The target was an ABM domain-containing protein from Candidatus Nanohaloarchaea, and the sequence used may be a single domain of it. The binder was a minibinder of 63 residues. Every structure and every verdict on binding described here was computed; nothing was measured.

Target sequence: MTDVKLSYCEVKPGKAEKLRSWYRELQQRSDEVEESLKHEKMFTETAFIQEYRDDKFLFVYMESEDINEAEEAGNEEKFDIDEEHHEVLNNCLTGDWSTLEAIGHMTSPER

Starting binder sequence: NPDDPNSFEGQIKINKVKYLAREYKKAYGDDSYIDELAEILLRERGVTPDQLRAIIAEMDAAQ

Modelled complex:
């Protein structure tokens, strides 16, 4: 059974472009990202930036069999890219996350 | 509704206050920042000094 989580955190002033640039780099380093996601058992992780008034927020959507276990595995920082990722997030984000209530999750088996 | 701590607006307000409190405390090295931050937050975000102190108390209790 797939578990899902959508969380968001405020982006520090002036850091949105560094954050966008980092996610572009992750797309280029796809082999490393894939290895990290496999180790964590994270099926997908998708990031969005949203503006609200004068503030910016990073939204992160995740799918896994068990999100809590996947996040714990990611916190181990087994791969260099994991350490780099957390360093960028710590530099760019204020650090206080909020999680939305999931009210439905429908998927097709034929993705 | 920014006064509802369970609403989106309430959550981002509370989280902004937590972040600023941590950054000011780090910069000042003690709790002497609180009066200055309270003045800024009231002017710019509508956060009362009582609200700021309550949030700081919750942060301290969670440690």
């Amino acid at each position: 059974m797939t578990d899902v989580k959508l969380s968001y955190c405020e982006v520090k002033p002036g850091k949105a472009e560094k954050l966008r640039s980092w996610y572009r780099e992750l797309q280029q380093r796809s082999d490393e990202v894939e290895e990290s996601l496999k180790h964590e058992k994270m099926f997908t992780e998708t990031a969005f930036i949203q503006e609200y008034r004068d503030d910016k927020f990073l939204f992160v959507y995740m799918e896994s069999e068990d999100i809590n276990e996947a996040e714990e595995a990611g916190n181990e920082e087994k791969f260099d890219i994991d350490e780099e990722h957390h360093e960028v997030l710590n530099n760019c984000l204020t650090g206080d996350w909020s999680t939305l209530e999931a009210i439905g999750h429908m998927t097709s088996p034929e993705r | 509704n920014p006064d509802d701590p369970n609403s989106f607006e309430g959550q981002i307000k509370i989280n902004k206050v937590k972040y600023l409190a941590r950054e000011y405390k780090k910069a000042y090295g003690d709790d002497s920042y609180i009066d200055e931050l309270a003045e800024i937050l009231l002017r710019e975000r509508g956060v009362t000094p009582d609200q700021l102190r309550a949030i700081i108390a919750e942060m301290d209790a969670a440690q």

The site on the target combined strand residues (Y8, E10, Y52, D55, F57 and F59) with loop residues (K12, P13, R53, T94, G95, D96, W97 and S98). It therefore offered an aromatic patch, several acidic side chains and a mixed loop surface.

In the starting model, helix 1 of the binder supplied most of the interface. Binder F8 and I12 lay against the target's aromatic patch, and binder E9 hydrogen-bonded to target Y52. Further along, binder K16 formed salt bridges with target E10 and D55, while N15, K18, Y19 and R22 met the target's loops. Helix 2 added one salt bridge, from binder R45 to target D55. This design was the first incumbent, and each variant was compared with the incumbent of its moment.

### F to I at position 8, I to L at position 12

Given the mutations F to I at position 8 and I to L at position 12, the binder was predicted to bind the target much worse than the incumbent, which was kept. In the incumbent, F8 packed against target Y8 and Y52, and I12 against target Y8, Y52 and F57. The variant had no reliable predicted pose, so its new contacts could not be read. Loss of the aromatic ring at position 8 may have contributed, but the pair did not separate the two effects.

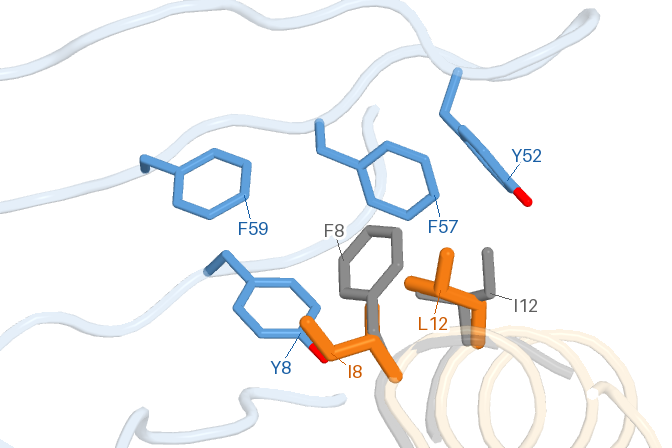
Close-up of F to I at position 8 and I to L at position 12, with old side chains in gray, new ones in orange and target residues Y8, Y52, F57 and F59 in blue. Only one of the repeated predictions is pictured each time, with dashes for its possible hydrogen bonds; the description keeps to bonds found in a majority of the models.

### K to A at position 26

For the variant with K to A at position 26, the predicted affinity held steady, and the incumbent was kept. This helix 1 residue had no lasting contact with the target as K or as A, which probably explains the small effect. Binder F8 no longer touched target Y52 in the variant's model, a loss that the distant mutation did not obviously explain.

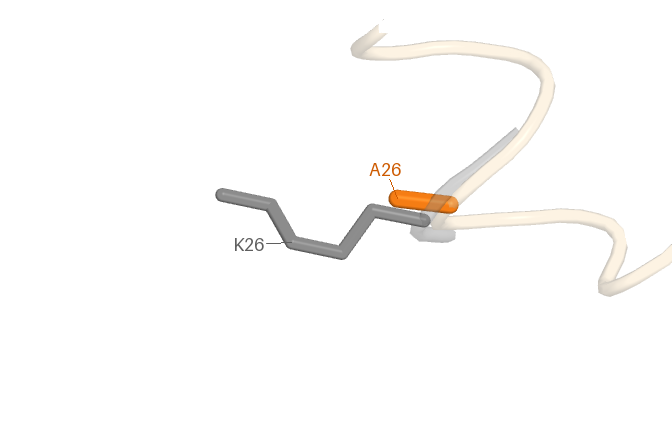
Close-up of K to A at position 26, where no target residue is near enough to be drawn.

### Y to H at position 19

The variant with Y to H at position 19 behaved in the predictions as a compromised binder, and the incumbent was kept. Y19, on helix 1, had packed against target K12 and T94 in the loops. No dependable pose emerged for H19. Histidine is aromatic too, but smaller and more polar, so it probably offered less surface for packing.

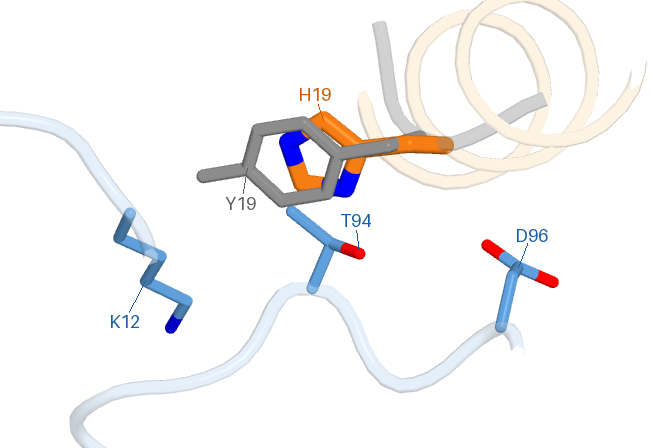
Close-up of Y to H at position 19, with target residues K12, T94 and D96.

### F to Y at position 8, R to I at position 22

With F to Y at position 8 and R to I at position 22, predicted binding came out much weaker than for the incumbent, which was kept. F8 had packed on target Y8 and Y52. At the other end of the contact surface, the R22 side chain had hydrogen-bonded to the backbone of target T94 and formed a salt bridge with target D96. The variant's pose was too uncertain to show replacement contacts. Isoleucine has no charge with which to pair with D96, a likely cost, though the change at position 8 could also have mattered.

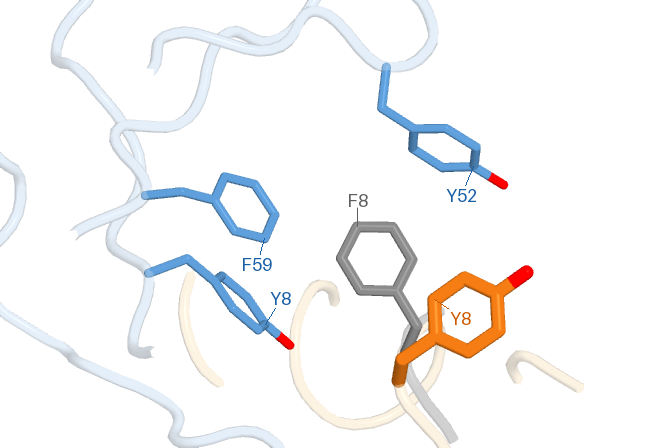
Close-up of F to Y at position 8, with the variant laid onto the earlier design's pose and target residues Y8, Y52 and F59 shown.

### E to D at position 9, Y to W at position 19

The call for E to D at position 9 with Y to W at position 19 was that predicted binding went up, and this variant became the incumbent. D9 kept the hydrogen bond and packing with target Y52 that E9 had made, and added a salt bridge with target R53. At position 19, packing on target K12 and T94 became packing on target P13 and T94. Binder K16 lost its packing on target E10 but kept its salt bridges. The added charge pair and the larger aromatic side chain both plausibly helped, but their shares could not be separated.

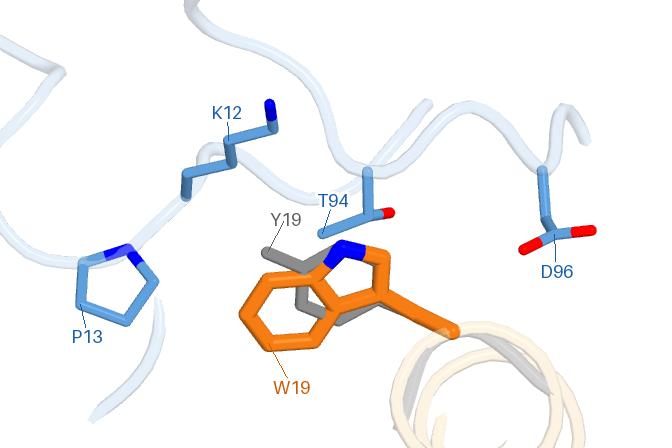
Close-up of Y to W at position 19, with target residues K12, P13, T94 and D96.

### K to Q at position 16, R to K at position 22

Given K to Q at position 16 and R to K at position 22, the binder was predicted to bind the target worse, and the incumbent was kept. K16 had paired with target E10 and D55 through salt bridges; Q16 reached both through hydrogen bonds and packed on E10. K22 retained the salt bridge with target D96 but lost the hydrogen bond to the backbone of T94. That lost bond and the lost charge at position 16 were both possible causes.

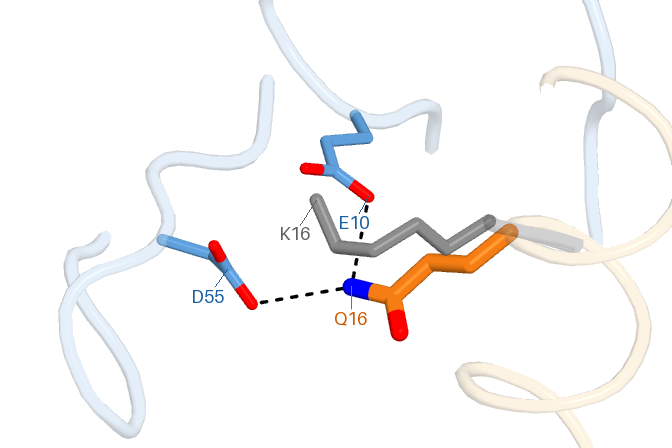
Close-up of K to Q at position 16, with target residues E10 and D55.

### F to V at position 8

For the variant with F to V at position 8, the predicted affinity declined sharply, and the incumbent was kept. This was a single mutation, so the decline could be assigned to it. F8 had packed on target Y8 and Y52, whereas V8 came without a trustworthy pose. Valine is nonpolar but smaller and not aromatic, so it probably filled the space beside the two tyrosines poorly.

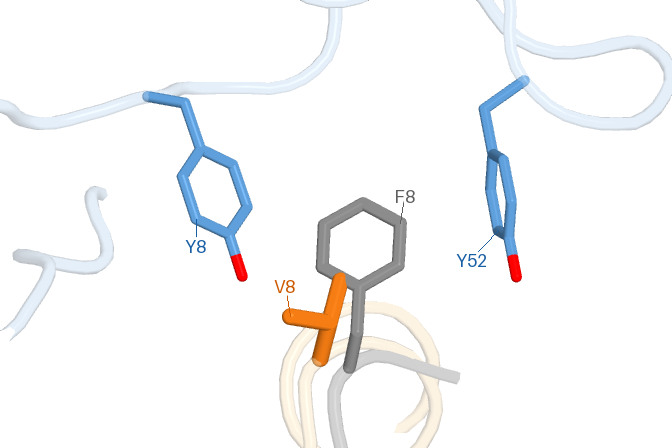
Close-up of F to V at position 8, with target residues Y8 and Y52.

### F to Y at position 8, I to L at position 12

The variant with F to Y at position 8 and I to L at position 12 behaved as a badly compromised binder in the predictions, and the incumbent was kept. F8 had packed on target Y8 and Y52, and I12 on target Y52 and F57. Neither new side chain could be placed with confidence. Tyrosine keeps the aromatic ring but adds a polar hydroxyl, which may have suited this greasy contact less well. The effect of leucine at position 12 remained unresolved.

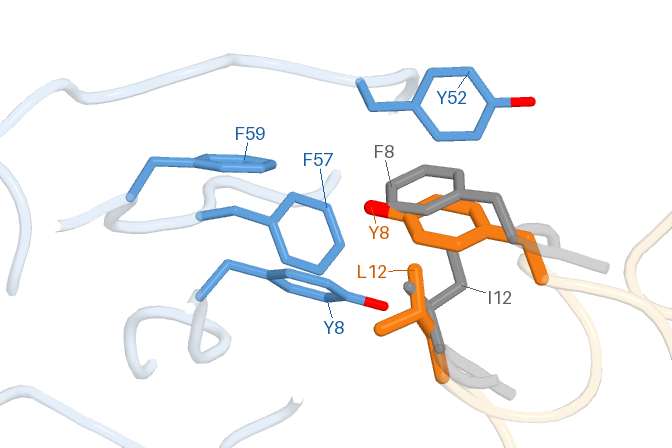
Close-up of F to Y at position 8 and I to L at position 12, with target residues Y8, Y52, F57 and F59.

### F to N at position 8

With F to N at position 8, predicted binding came out much weaker than for the incumbent, which was kept. The mutation stood alone, so the drop belonged to it. It replaced the aromatic side chain that had packed on target Y8 and Y52 with a small, polar one, and the model gave no pose firm enough to show what N8 touched. Lost nonpolar packing was the likely reason.

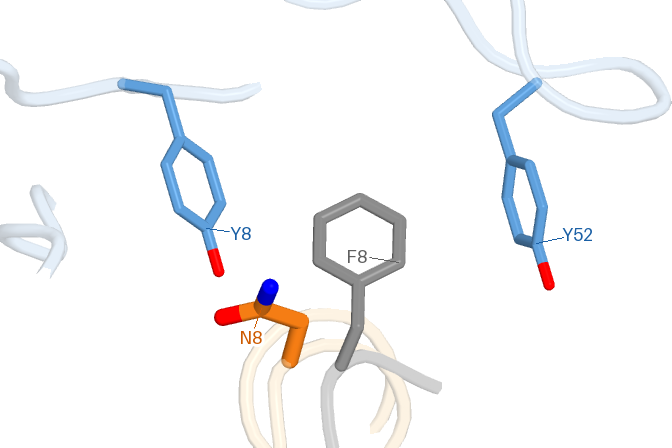
Close-up of F to N at position 8, with target residues Y8 and Y52.

### D to E at position 9, R to W at position 22

The call for D to E at position 9 with R to W at position 22 was that predicted binding went down, and by a large margin; the incumbent was kept. D9 had met target Y52 and formed a salt bridge with target R53, while R22 had bonded to the backbone of target T94 and paired with target D96. No contacts could be read for the variant, whose pose was unreliable. Tryptophan cannot replace arginine's positive charge opposite D96, a plausible cause, but the change at position 9 was not tested separately.

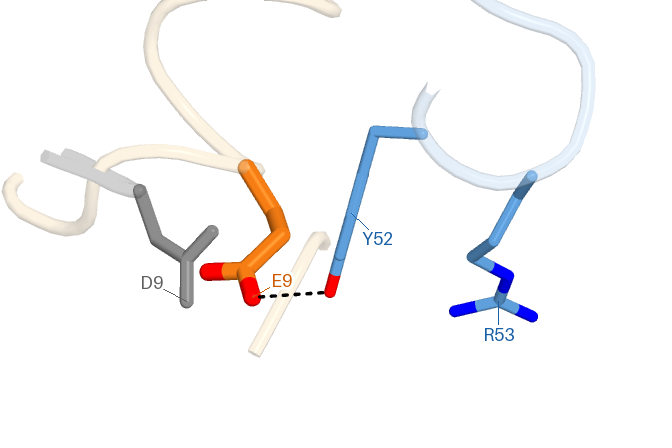
Close-up of D to E at position 9, with target residues Y52 and R53.

### K to H at position 16

Given K to H at position 16, the binder was predicted to bind the target better, and this variant became the incumbent. K16 had formed salt bridges with target E10 and D55. H16 instead hydrogen-bonded to E10 and packed on it, with no contact to D55 listed. As a single mutation, it could be credited with the gain. The contacts did not fully explain it, since one acidic partner was given up; closer engagement with E10 may have compensated.

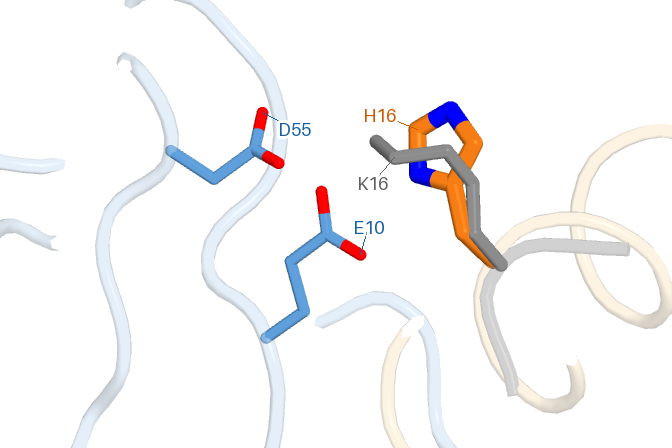
Close-up of K to H at position 16, with target residues E10 and D55.

### N to E at position 15, R to M at position 22

For the variant with N to E at position 15 and R to M at position 22, the predicted affinity declined sharply, and the incumbent was kept. N15 had packed on target D96 and hydrogen-bonded to target S98; R22 had also engaged D96, along with the backbone of T94. The variant's contacts were lost to an uncertain pose. Together the mutations put a negative charge near D96 and removed a positive one, so repulsion was a reasonable inference, though neither change was isolated.

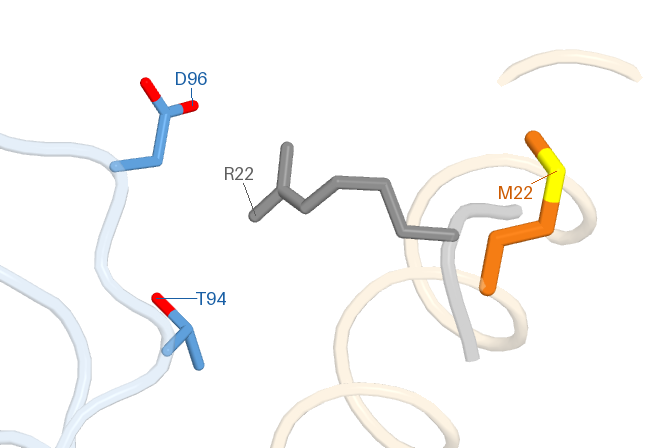
Close-up of R to M at position 22, with target residues T94 and D96.

### W to F at position 19, R to K at position 22

The variant with W to F at position 19 and R to K at position 22 behaved as a severely compromised binder in the predictions, and the incumbent was kept. W19 had packed on target K12, P13 and T94, beside the R22 contacts with T94 and D96. The model did not settle on a pose for the pair. Phenylalanine is a smaller aromatic than tryptophan, so reduced packing may have contributed, alongside any cost of replacing arginine.

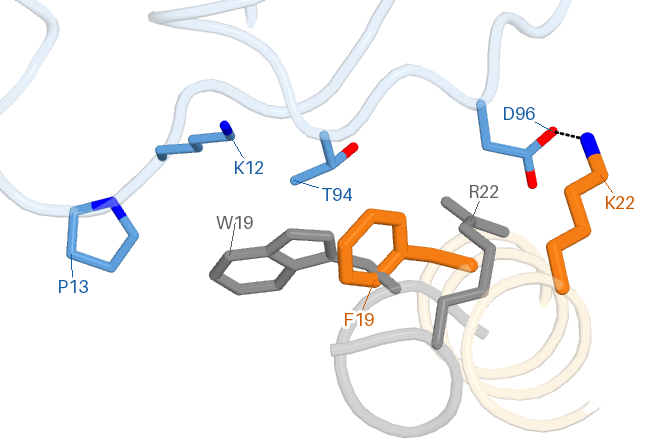
Close-up of W to F at position 19 and R to K at position 22, with target residues K12, P13, T94 and D96.

### L to F at position 42

With L to F at position 42, predicted binding came out about equal to that of the incumbent, which was kept. Position 42 lies on helix 2, and neither L42 nor F42 held a lasting contact with the target. The absence of a direct role at the interface probably accounted for the result.

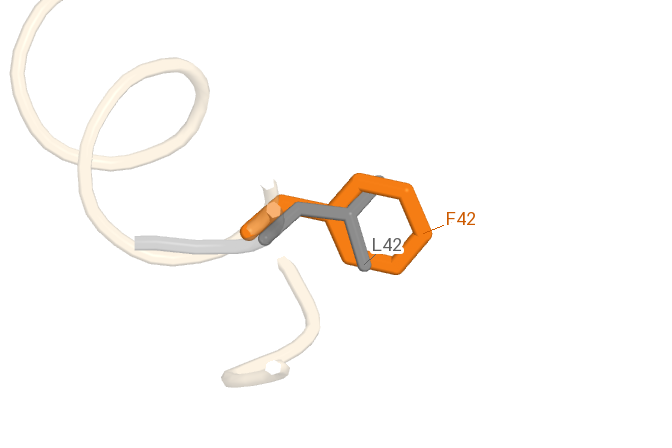
Close-up of L to F at position 42, where no target residue is near enough to be drawn.

### D to E at position 60

The call for D to E at position 60 was that predicted binding stayed flat, and the incumbent was kept. This residue sits on helix 3, away from the target, and had no lasting contact before or after the mutation. The swap also preserved the negative charge, so little change was unsurprising.

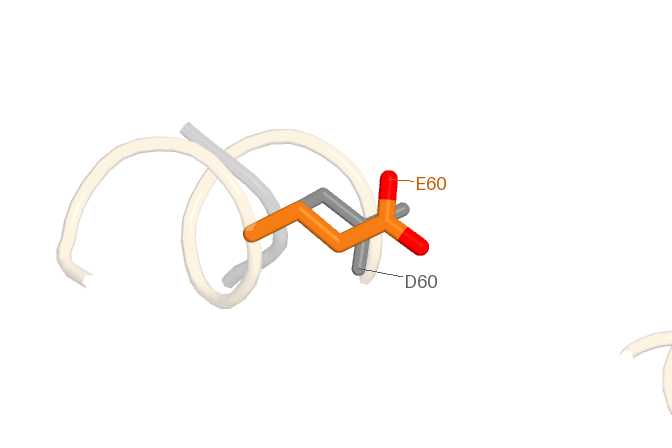
Close-up of D to E at position 60, where no target residue is near enough to be drawn.

### V to A at position 17, R to E at position 43

Given V to A at position 17 and R to E at position 43, the binder was predicted to bind the target better, and this variant became the incumbent. Position 17 is on helix 1 and position 43 on helix 2, yet neither residue touched the target steadily before or after. The contacts therefore did not explain the gain, and the pair did not show which mutation mattered.

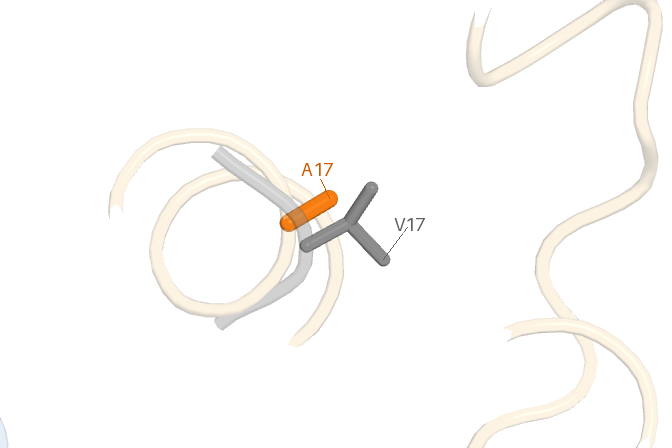
Close-up of V to A at position 17, where no target residue is near enough to be drawn.

### F to G at position 8, R to I at position 45

For the variant with F to G at position 8 and R to I at position 45, the predicted affinity declined sharply, and the incumbent was kept. F8 had packed on target Y8 and Y52, and R45, on helix 2, had formed a salt bridge with target D55. The variant lacked a credible pose. Glycine has no side chain to pack and isoleucine no charge to pair with D55, so either loss could have contributed.

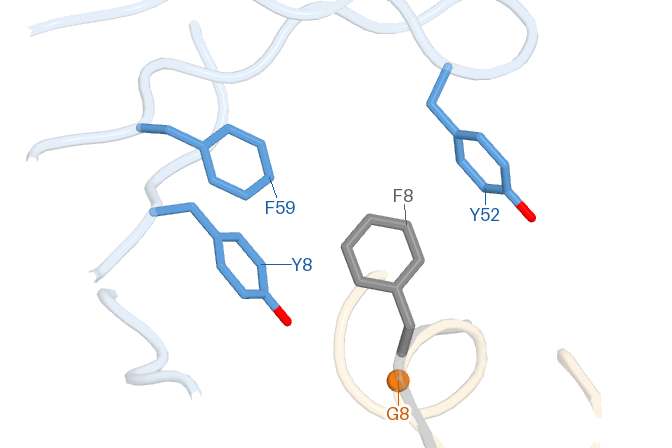
Close-up of F to G at position 8, with the variant laid onto the earlier design's pose and target residues Y8, Y52 and F59 shown.

### The final design

The best design overall was the variant with A17 and E43, which also carried D9, W19 and H16 from the earlier gains. Its predicted binding was much stronger than that of the starting design, and its interface was modelled with confidence. Besides the contacts already described, binder Q11, never mutated, hydrogen-bonded to target S98.

Final binder sequence: NPDDPNSFDGQIKINHAKWLAREYKKAYGDDSYIDELAEILLEERGVTPDQLRAIIAEMDAAQ

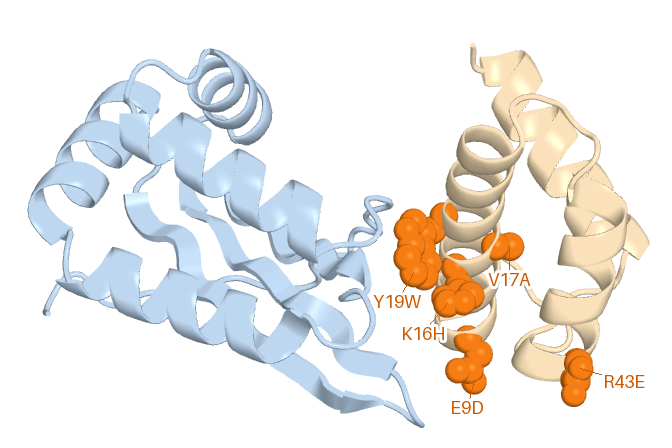
The whole final complex, with the target in pale blue, the binder in pale orange and the side chains that differ from the start as orange spheres.

### What this target wants from a binder

The predictions favored a helix that set a nonpolar, aromatic side chain against target Y8 and Y52. Phenylalanine at position 8 filled that role: valine and asparagine each failed alone, while isoleucine, tyrosine and glycine failed in pairs. Isoleucine at position 12 extended the contact to F57, but leucine there was tried only alongside changes at position 8, so its own effect is unknown.

Near the target's loops, the predictions favored a large aromatic side chain at position 19. Tryptophan appeared in a winning pair, histidine alone was worse, and phenylalanine was tried only with a change at position 22. At that neighboring position, arginine served both T94 and D96. Every variant that replaced it was predicted to be worse, but always with a second mutation present, so keeping it is prudent rather than proven.

Polar and charged partners mattered as well. Aspartate at position 9 suited Y52 and R53, although its gain was shared with W19. Histidine at position 16 was favored over lysine facing E10, while glutamine was tested only in a losing pair. Asparagine at position 15 and arginine at position 45 made sensible contacts with the D96–S98 loop and D55, respectively, but their replacements were never isolated. Adding negative charge near D96 is best avoided, as a cautious inference.

Away from the interface, single mutations at positions 26, 42 and 60 changed little. The gain from A17 and E43 showed that such positions can still matter in the predictions, for reasons the contacts did not reveal.